Changes to a minibinder against a Kitasatospora core-binding domain

The target is a core-binding (CB) domain-containing protein from an unclassified Kitasatospora.

Target sequence: MTLGSLVAVWSHTLVRNDYWPTPHPSRRPLDLHALPRLGARLAITITRADVERLVAALRAEGRLSIATINRVLATLKRVLEFGVRNGHLPNNPALYIRPLPRPA

Starting binder, the first parent: MSVENLPPGGGVSEEDIEQLRKEIEYLLLDSNDANAIEILHSKLLTMFKATGAKDAYPKADFWTEYIFDAYEKSKEELEKVLDMAMEFIEKLAN

This is the structural model for those sequences.
């Protein structure tokens, strides 16, 4: 299962009719900023270092705020944790990556 | 009193729902916490578990993304989506 496929499965659980209101596509931060780099990777092969490199690359590009980069990281952690809960992954490689510090 | 102390399945009062809303507003509008979205998720997950509702994790995932997306747009959109989120939780508690 690729990371892109894992995100699709996760996102589908969010749009089920037992949630109110009309579903919103919450995968947008991942589609824009994570999946271009990591989406074709088998999810089980993704390491902590791969996720750290993603965060560093987003920061180096200078187009996203720290808050937006931290949202990308946090959303990726939740998708990977979903993968663990549902038996797709043995562990969450991003679990302990700290968010970028925000200026005061 | 923080909502993180609510026991799973122990029930949720109107006061608990009001407290959750206040904690989310402080977290997103005032705290400047780098962990804001992770803390938001933890608060929502604790609340959904306290209601005893099925599928607490998908509910917490959905509302985390929806609330944070609204917060990134405007304070007005955040308040609108928080109204909807609190109403959703209230219906689960009844």
């Amino acid at each position: 299962m690729t990371l892109g496929s894992l995100v699709a499965v996760w996102s589908h659980t969010l749009v089920r009719n037992d949630y109110w209101p009309t579903p919103h596509p919450s995968r947008r931060p991942l589609d824009l900023h994570a999946l271009p780099r990591l989406g074709a990777r088998l999810a089980i092969t993704i390491t902590r270092a791969d996720v750290e490199r993603l965060v560093a690359a987003l920061r180096a590009e200078g187009r996203l705020s720290i808050a937006t980069i931290n949202r990308v990281l946090a959303t990726l952690k939740r998708v990977l944790e979903f993968g663990v809960r549902n038996g797709h992954l043995p562990n969450n490689p991003a679990l302990y990556i700290r968010p970028l510090p925000r200026p005061a | 009193m923080s909502v993180e102390n609510l026991p799973p399945g122990g029930g949720v009062s109107e006061e608990d729902i009001e407290q959750l809303r206040k904690e989310i507003e402080y977290l997103l509008l005032d705290s400047n916490d780098a962990n804001a979205i992770e803390i938001l998720h933890s608060k929502l997950l604790t609340m959904f578990k306290a209601t005893g509702a099925k599928d607490a994790y998908p509910k917490a995932d959905f509302w985390t993304e929806y609330i944070f997306d609204a917060y990134e747009k405007s304070k007005e959109e955040l308040e609108k989506v928080l109204d909807m989120a609190m109403e959703f939780i209230e219906k689960l508690a009844n």

All structures and binding effects here come from computation, not measurement.

1. In the binder's third helix, Asp61 hydrogen-bonds to the target's Trp10, and Phe68 rests against the target's Arg71. What do Asp61Met and Phe68Gln do together? The variant comes out far behind the parent in the prediction, with no reliable placement on the target. Losing the hydrogen bond or the aromatic contact could be responsible.

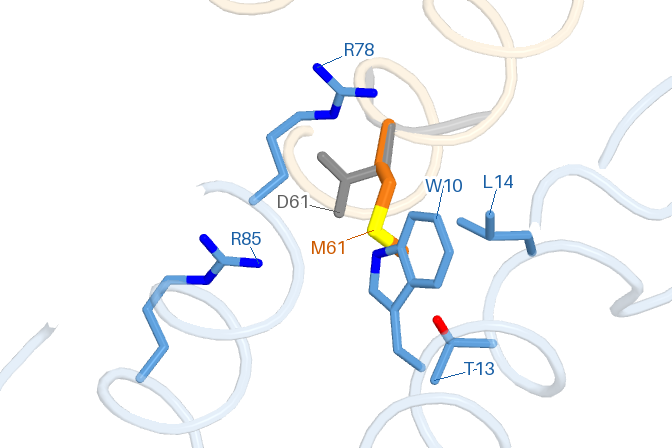
Asp61Met overlaid on the parent's pose, with the old side chain gray, the new one orange, and target residues including Trp10 and Leu14 blue. Dashes in these pictures mark polar contacts in a single prediction; some don't hold up in repeat predictions, and the text doesn't count them.

2. Also in helix 3, Pro58 grazes the target's Thr13, Leu14 and Tyr19, and Thr64 its Arg78. How do Pro58Phe and Thr64Asp fare? They are predicted to be very harmful, and no dependable complex emerges. Such light contacts explain little, though the added bulk or charge may fit poorly.

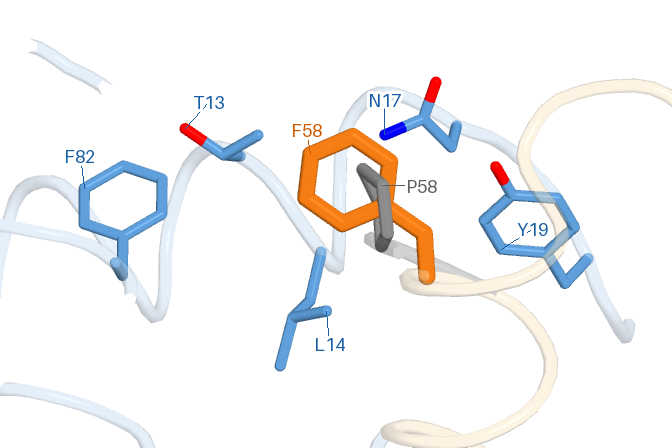
Pro58Phe near the target's Thr13, Leu14 and Tyr19.

3. Ile37, early in the binder's second helix, lies against the target's Ala74. What follows from Ile37Pro? This variant comes out ahead in the prediction and becomes the parent. Proline touches both Ala74 and Arg71 of the target, while binder Phe62 and Glu65 gain packing against target His24 and Thr75, respectively. Proline is often tolerated in a helix's first turn, and its rigid ring may help seat this one.

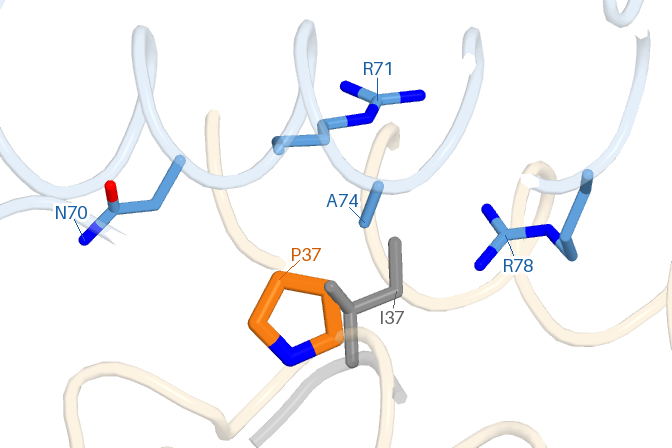
Ile37Pro beside the target's Arg71 and Ala74.

4. Binder Asp61 now touches the target's Leu14 as well as bonding to its Trp10. What does Asp61Leu do alone? The prediction puts it far behind, without a trustworthy binding arrangement. Leucine has roughly aspartate's shape but cannot accept a hydrogen bond from tryptophan, suggesting that this site needs polar chemistry despite its hydrophobic neighbors.

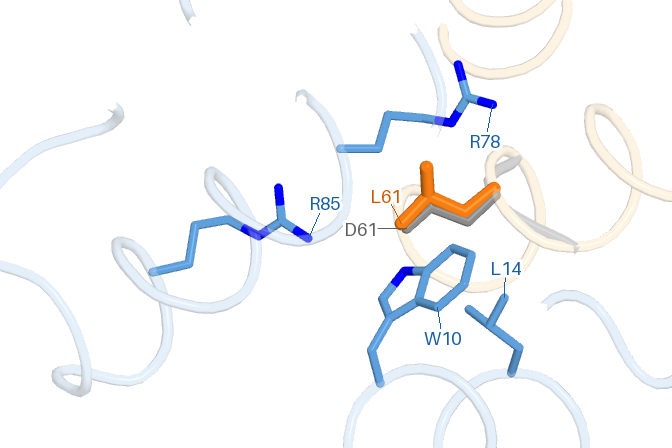
Asp61Leu overlaid on the parent's pose, near the target's Trp10 and Leu14.

5. Binder Pro37 sits against the target's Arg71 and Ala74. How does Pro37Asp compare? It is predicted to be harmful, so proline stays. Aspartate keeps the Ala74 contact and forms a salt bridge with target Arg78, but loses Arg71. The new charge pair apparently does not repay the loss of proline's packing or rigidity.

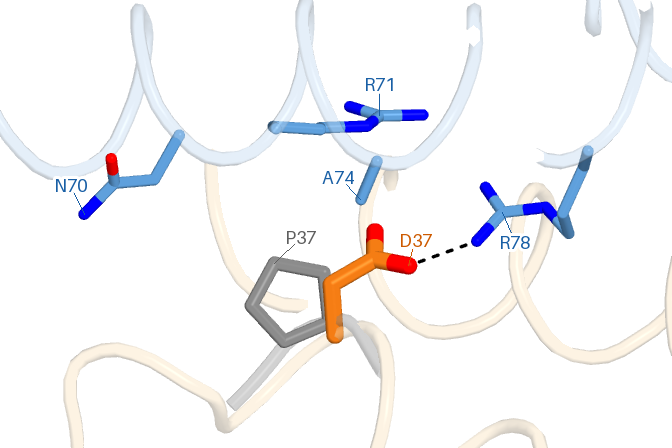
Pro37Asp with the target's Arg71, Ala74 and Arg78.

6. Asn35, in the binder loop before helix 2, contacts the target's Pro99, while Phe68 meets its Arg71. What comes of Asn35Ala with Phe68Met? The pair is predicted to be helpful, and both changes join the parent. Ala35 only brushes Pro99, Met68 stays against Arg71, and binder Glu38 gains contact with target Ala74. Flexible methionine may follow arginine's long side chain better than a ring does, but neither change can be credited separately.

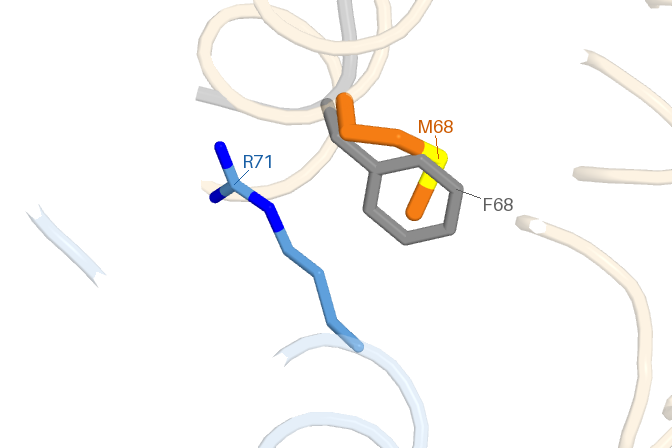
Phe68Met beside the target's Arg71.

7. Glu65, in binder helix 3, forms salt bridges with the target's Arg71 and Arg78, hydrogen-bonds to its Thr75 and touches its Ser26. A backbone hydrogen bond also links it to Arg71. What is the effect of Glu65Lys? The variant falls far behind in the prediction and has no well-defined docking. The likely cause is a positive charge placed between arginines that previously shared a negative partner.

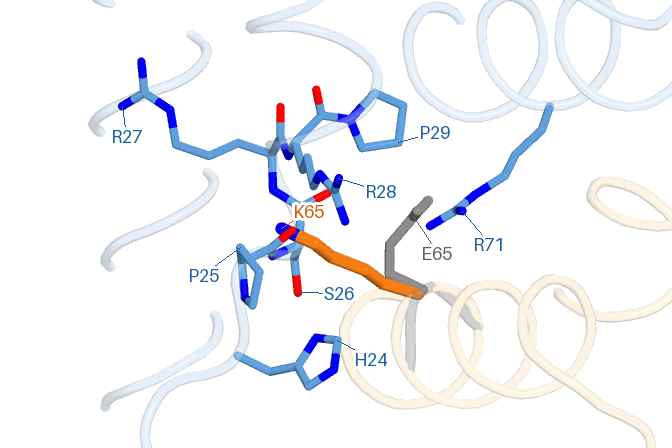
Glu65Lys overlaid on the parent's pose, near the target's Ser26, Arg28 and Arg71.

8. The binder's loop residue Asn32 hydrogen-bonds to the target's Arg102 and Pro103 backbone, and Glu72 in helix 3 forms a salt bridge with target Arg71. Where do Asn32Asp and Glu72Ala leave the design? It comes out behind in the prediction. Asp32 merely skims Arg102 despite their opposite charges, and Ala72 makes no lasting contact. Losing the amide donor, the salt bridge or both could account for this.

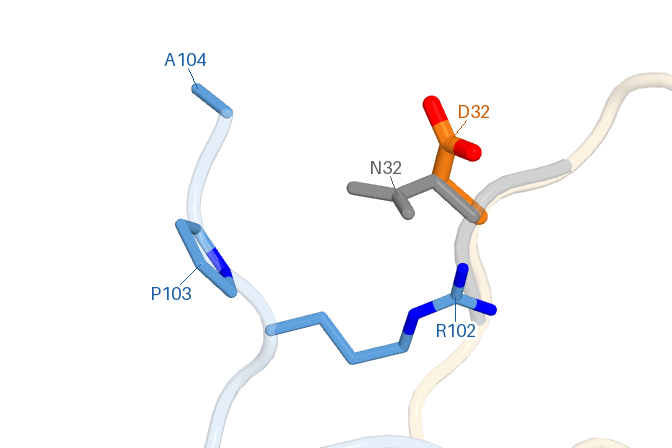
Asn32Asp with the target's Arg102, Pro103 and Ala104.

9. Binder Glu72 pairs with target Arg71, whereas Glu87 in helix 4 has no consistent target partner. What about Glu72Gln with Glu87Trp? Together they are predicted to be very harmful, leaving the binder's position uncertain. Glutamine cannot preserve the salt bridge, but the variant containing Ala72 suffered less, so the bulky tryptophan may contribute.

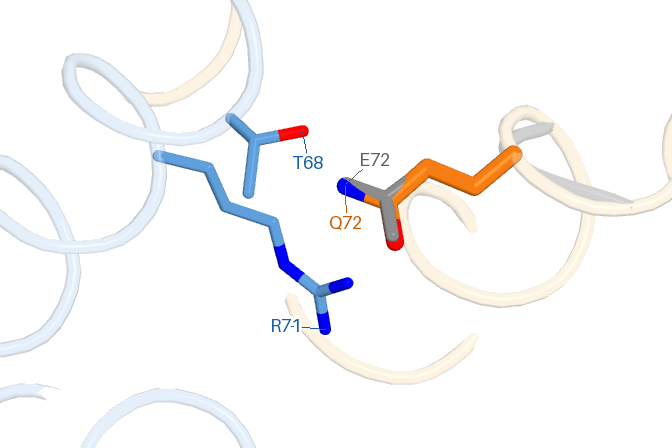
Glu72Gln overlaid on the parent's pose, beside the target's Thr68 and Arg71.

10. Along binder helix 3, Tyr57 leans on the target's Arg85, while Asp69 hydrogen-bonds to its His24 and forms a salt bridge with its Arg71. How do Tyr57Thr and Asp69Glu perform? They come out far behind in the prediction, with no convincing complex. Threonine lacks tyrosine's broad face, and glutamate's extra length may misplace the charge. Either could matter.

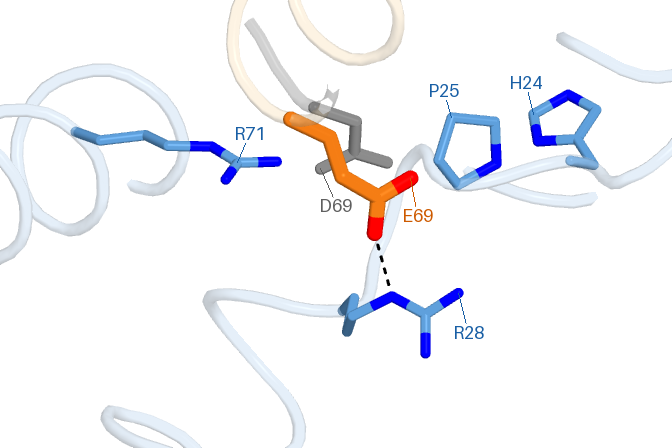
Asp69Glu near the target's His24 and Arg71.

11. Glu38 in binder helix 2 touches the target's Ala74 and forms a salt bridge with its Lys77, while Glu65 pairs with its Arg71 and Arg78. What happens with Glu38Tyr and Glu65Trp? The predicted harm is large, and the binder cannot be placed reliably. Neutral aromatic rings are probably poor substitutes for acids against this positively charged surface.

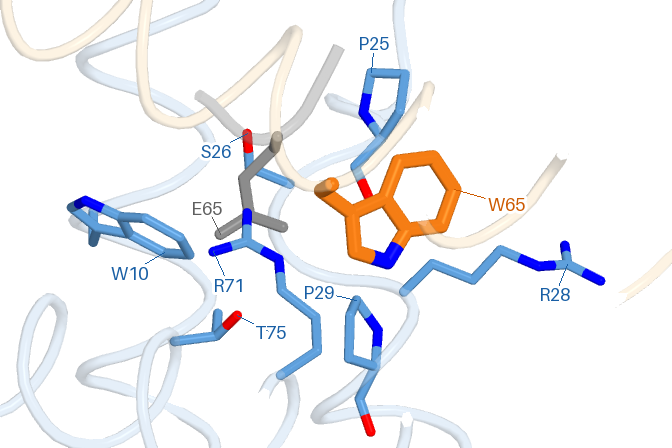
Glu65Trp among the target's Trp10, Ser26, Arg71 and Thr75.

12. Binder Pro58 lightly contacts the target's Thr13, Leu14 and Trp20, and Asp61 bonds to its Trp10 and rests on its Leu14. What do Pro58Gln and Asp61Asn bring? This variant lands far behind in the prediction. Gln58 meets target Tyr19, but Asn61 loses the hydrogen bond and only grazes target Trp10, Leu14 and Arg78. Alongside the methionine and leucine variants, this suggests that position 61 needs the carboxylate itself, although replacing Pro58 may also hurt.

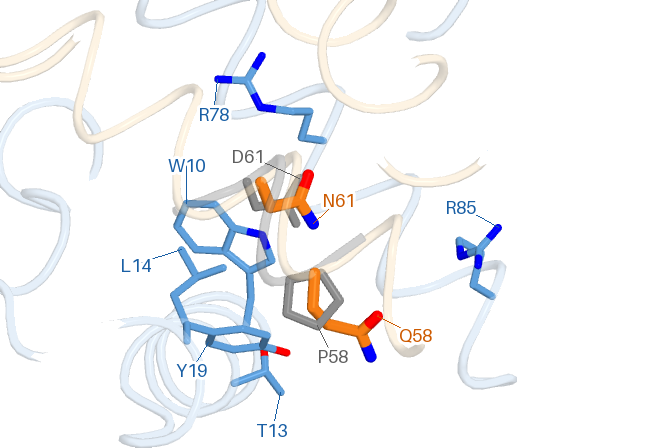
Asp61Asn and Pro58Gln with the target's Trp10, Leu14, Tyr19 and Arg78.

13. The binder's loop residue Ala34 touches target Pro99 and makes a backbone hydrogen bond to target Asn70. What does Ala34Asn do? It is predicted to be harmless, about level with the parent, and is not carried forward. Asparagine keeps those contacts, reaches the target's Leu100, Pro101 and Arg102, and bonds to the Arg102 backbone. Binder Asp61 also gains contact with target Arg78. The contacts do not explain the tie, though stripping water from the amide might offset them.

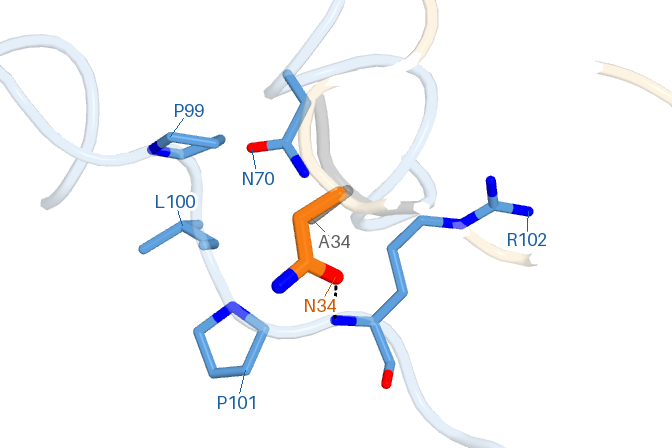
Ala34Asn beside the target's Asn70 and Pro99 through Arg102.

14. Phe62 in binder helix 3 nestles among the target's Leu14, Trp20 and Pro21. How does Phe62Thr turn out? The prediction places it behind the parent. Threonine instead touches target Val15 and bonds to its backbone. Binder Trp63 and Met84 gain contact with target Tyr19, and binder Tyr66 with target Trp20. These adjustments seem unable to replace a large ring on a hydrophobic patch.

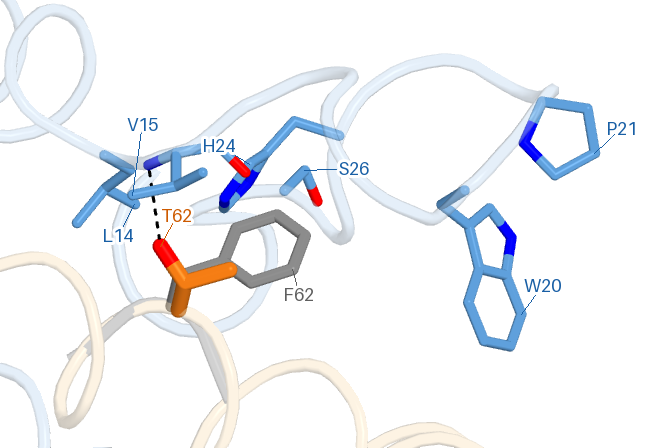
Phe62Thr among the target's Leu14, Val15, Trp20 and Pro21.

15. Binder Asn32 bonds to the target's Arg102 and Pro103, and Glu65 to its Arg71, Thr75 and Arg78. What results from Asn32Asp with Glu65Tyr? The combination is predicted to be very harmful and yields no credible bound structure. Asn32Asp was part of a milder loss in variant 8, which points toward the missing Glu65 charge without isolating it.

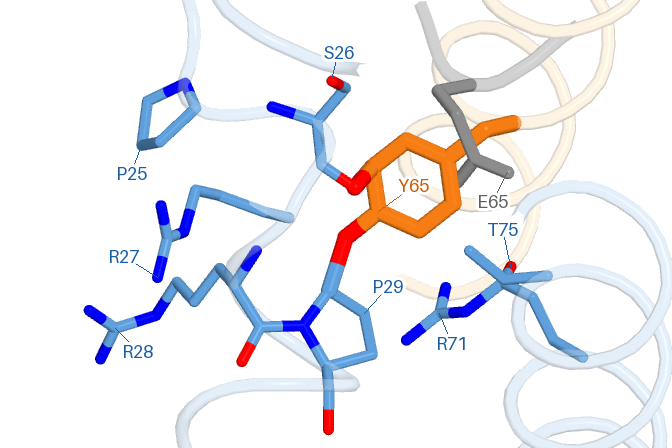
Glu65Tyr near the target's Ser26, Arg71 and Thr75.

16. Binder Ala34 contacts the target's Asn70 and Pro99, while Glu65 bridges its Arg71 and Arg78. How do Ala34Leu and Glu65Asn compare with the parent? They come out far behind in the prediction, with the docking unresolved. Leucine may crowd the loop, but the short, neutral asparagine is the likelier cause, since every variant lacking Glu65 fares similarly.

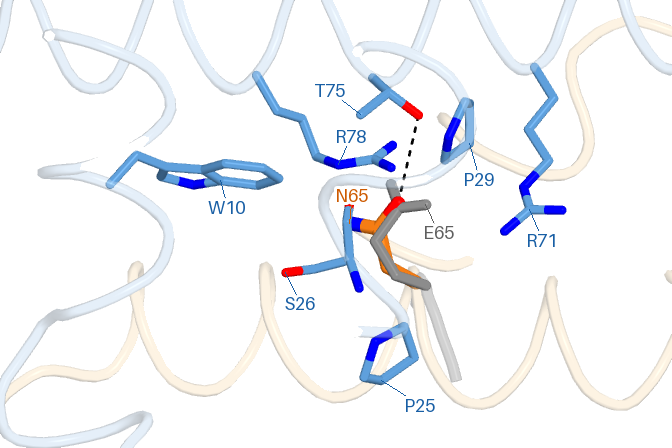
Glu65Asn with the target's Arg71, Thr75 and Arg78.

The best design is variant 6, which carries Asn35Ala, Ile37Pro and Phe68Met and comes out far ahead of the start in the prediction.

Final sequence: MSVENLPPGGGVSEEDIEQLRKEIEYLLLDSNDAAAPEILHSKLLTMFKATGAKDAYPKADFWTEYIMDAYEKSKEELEKVLDMAMEFIEKLAN

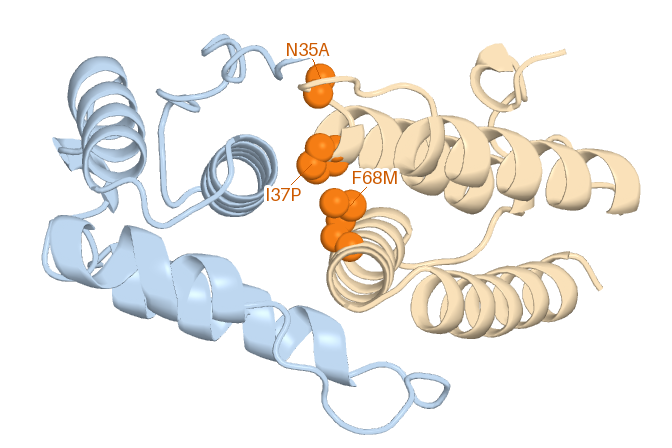
The final complex, with the target pale blue, the binder pale orange, and the side chains changed by Asn35Ala, Ile37Pro and Phe68Met as orange spheres.

The predictions favor a binder whose third helix presents well-placed acids beside a hydrophobic patch. Single changes support Glu65 between the target's Arg71 and Arg78, Asp61 at its Trp10, and aromatic Phe62 against its Leu14, Trp20 and Pro21. In helix 2, they favor Pro37 against the target's Arg71 and Ala74.

Paired changes give less certain support to keeping the binder's acidic Glu38, Asp69 and Glu72, the amide of Asn32 and the ring of Tyr57, and to combining small Ala35 with flexible Met68. Position 34 accepts alanine or asparagine. The predictions disfavor neutralizing or reversing the central acids, or trading established packing for a new polar contact.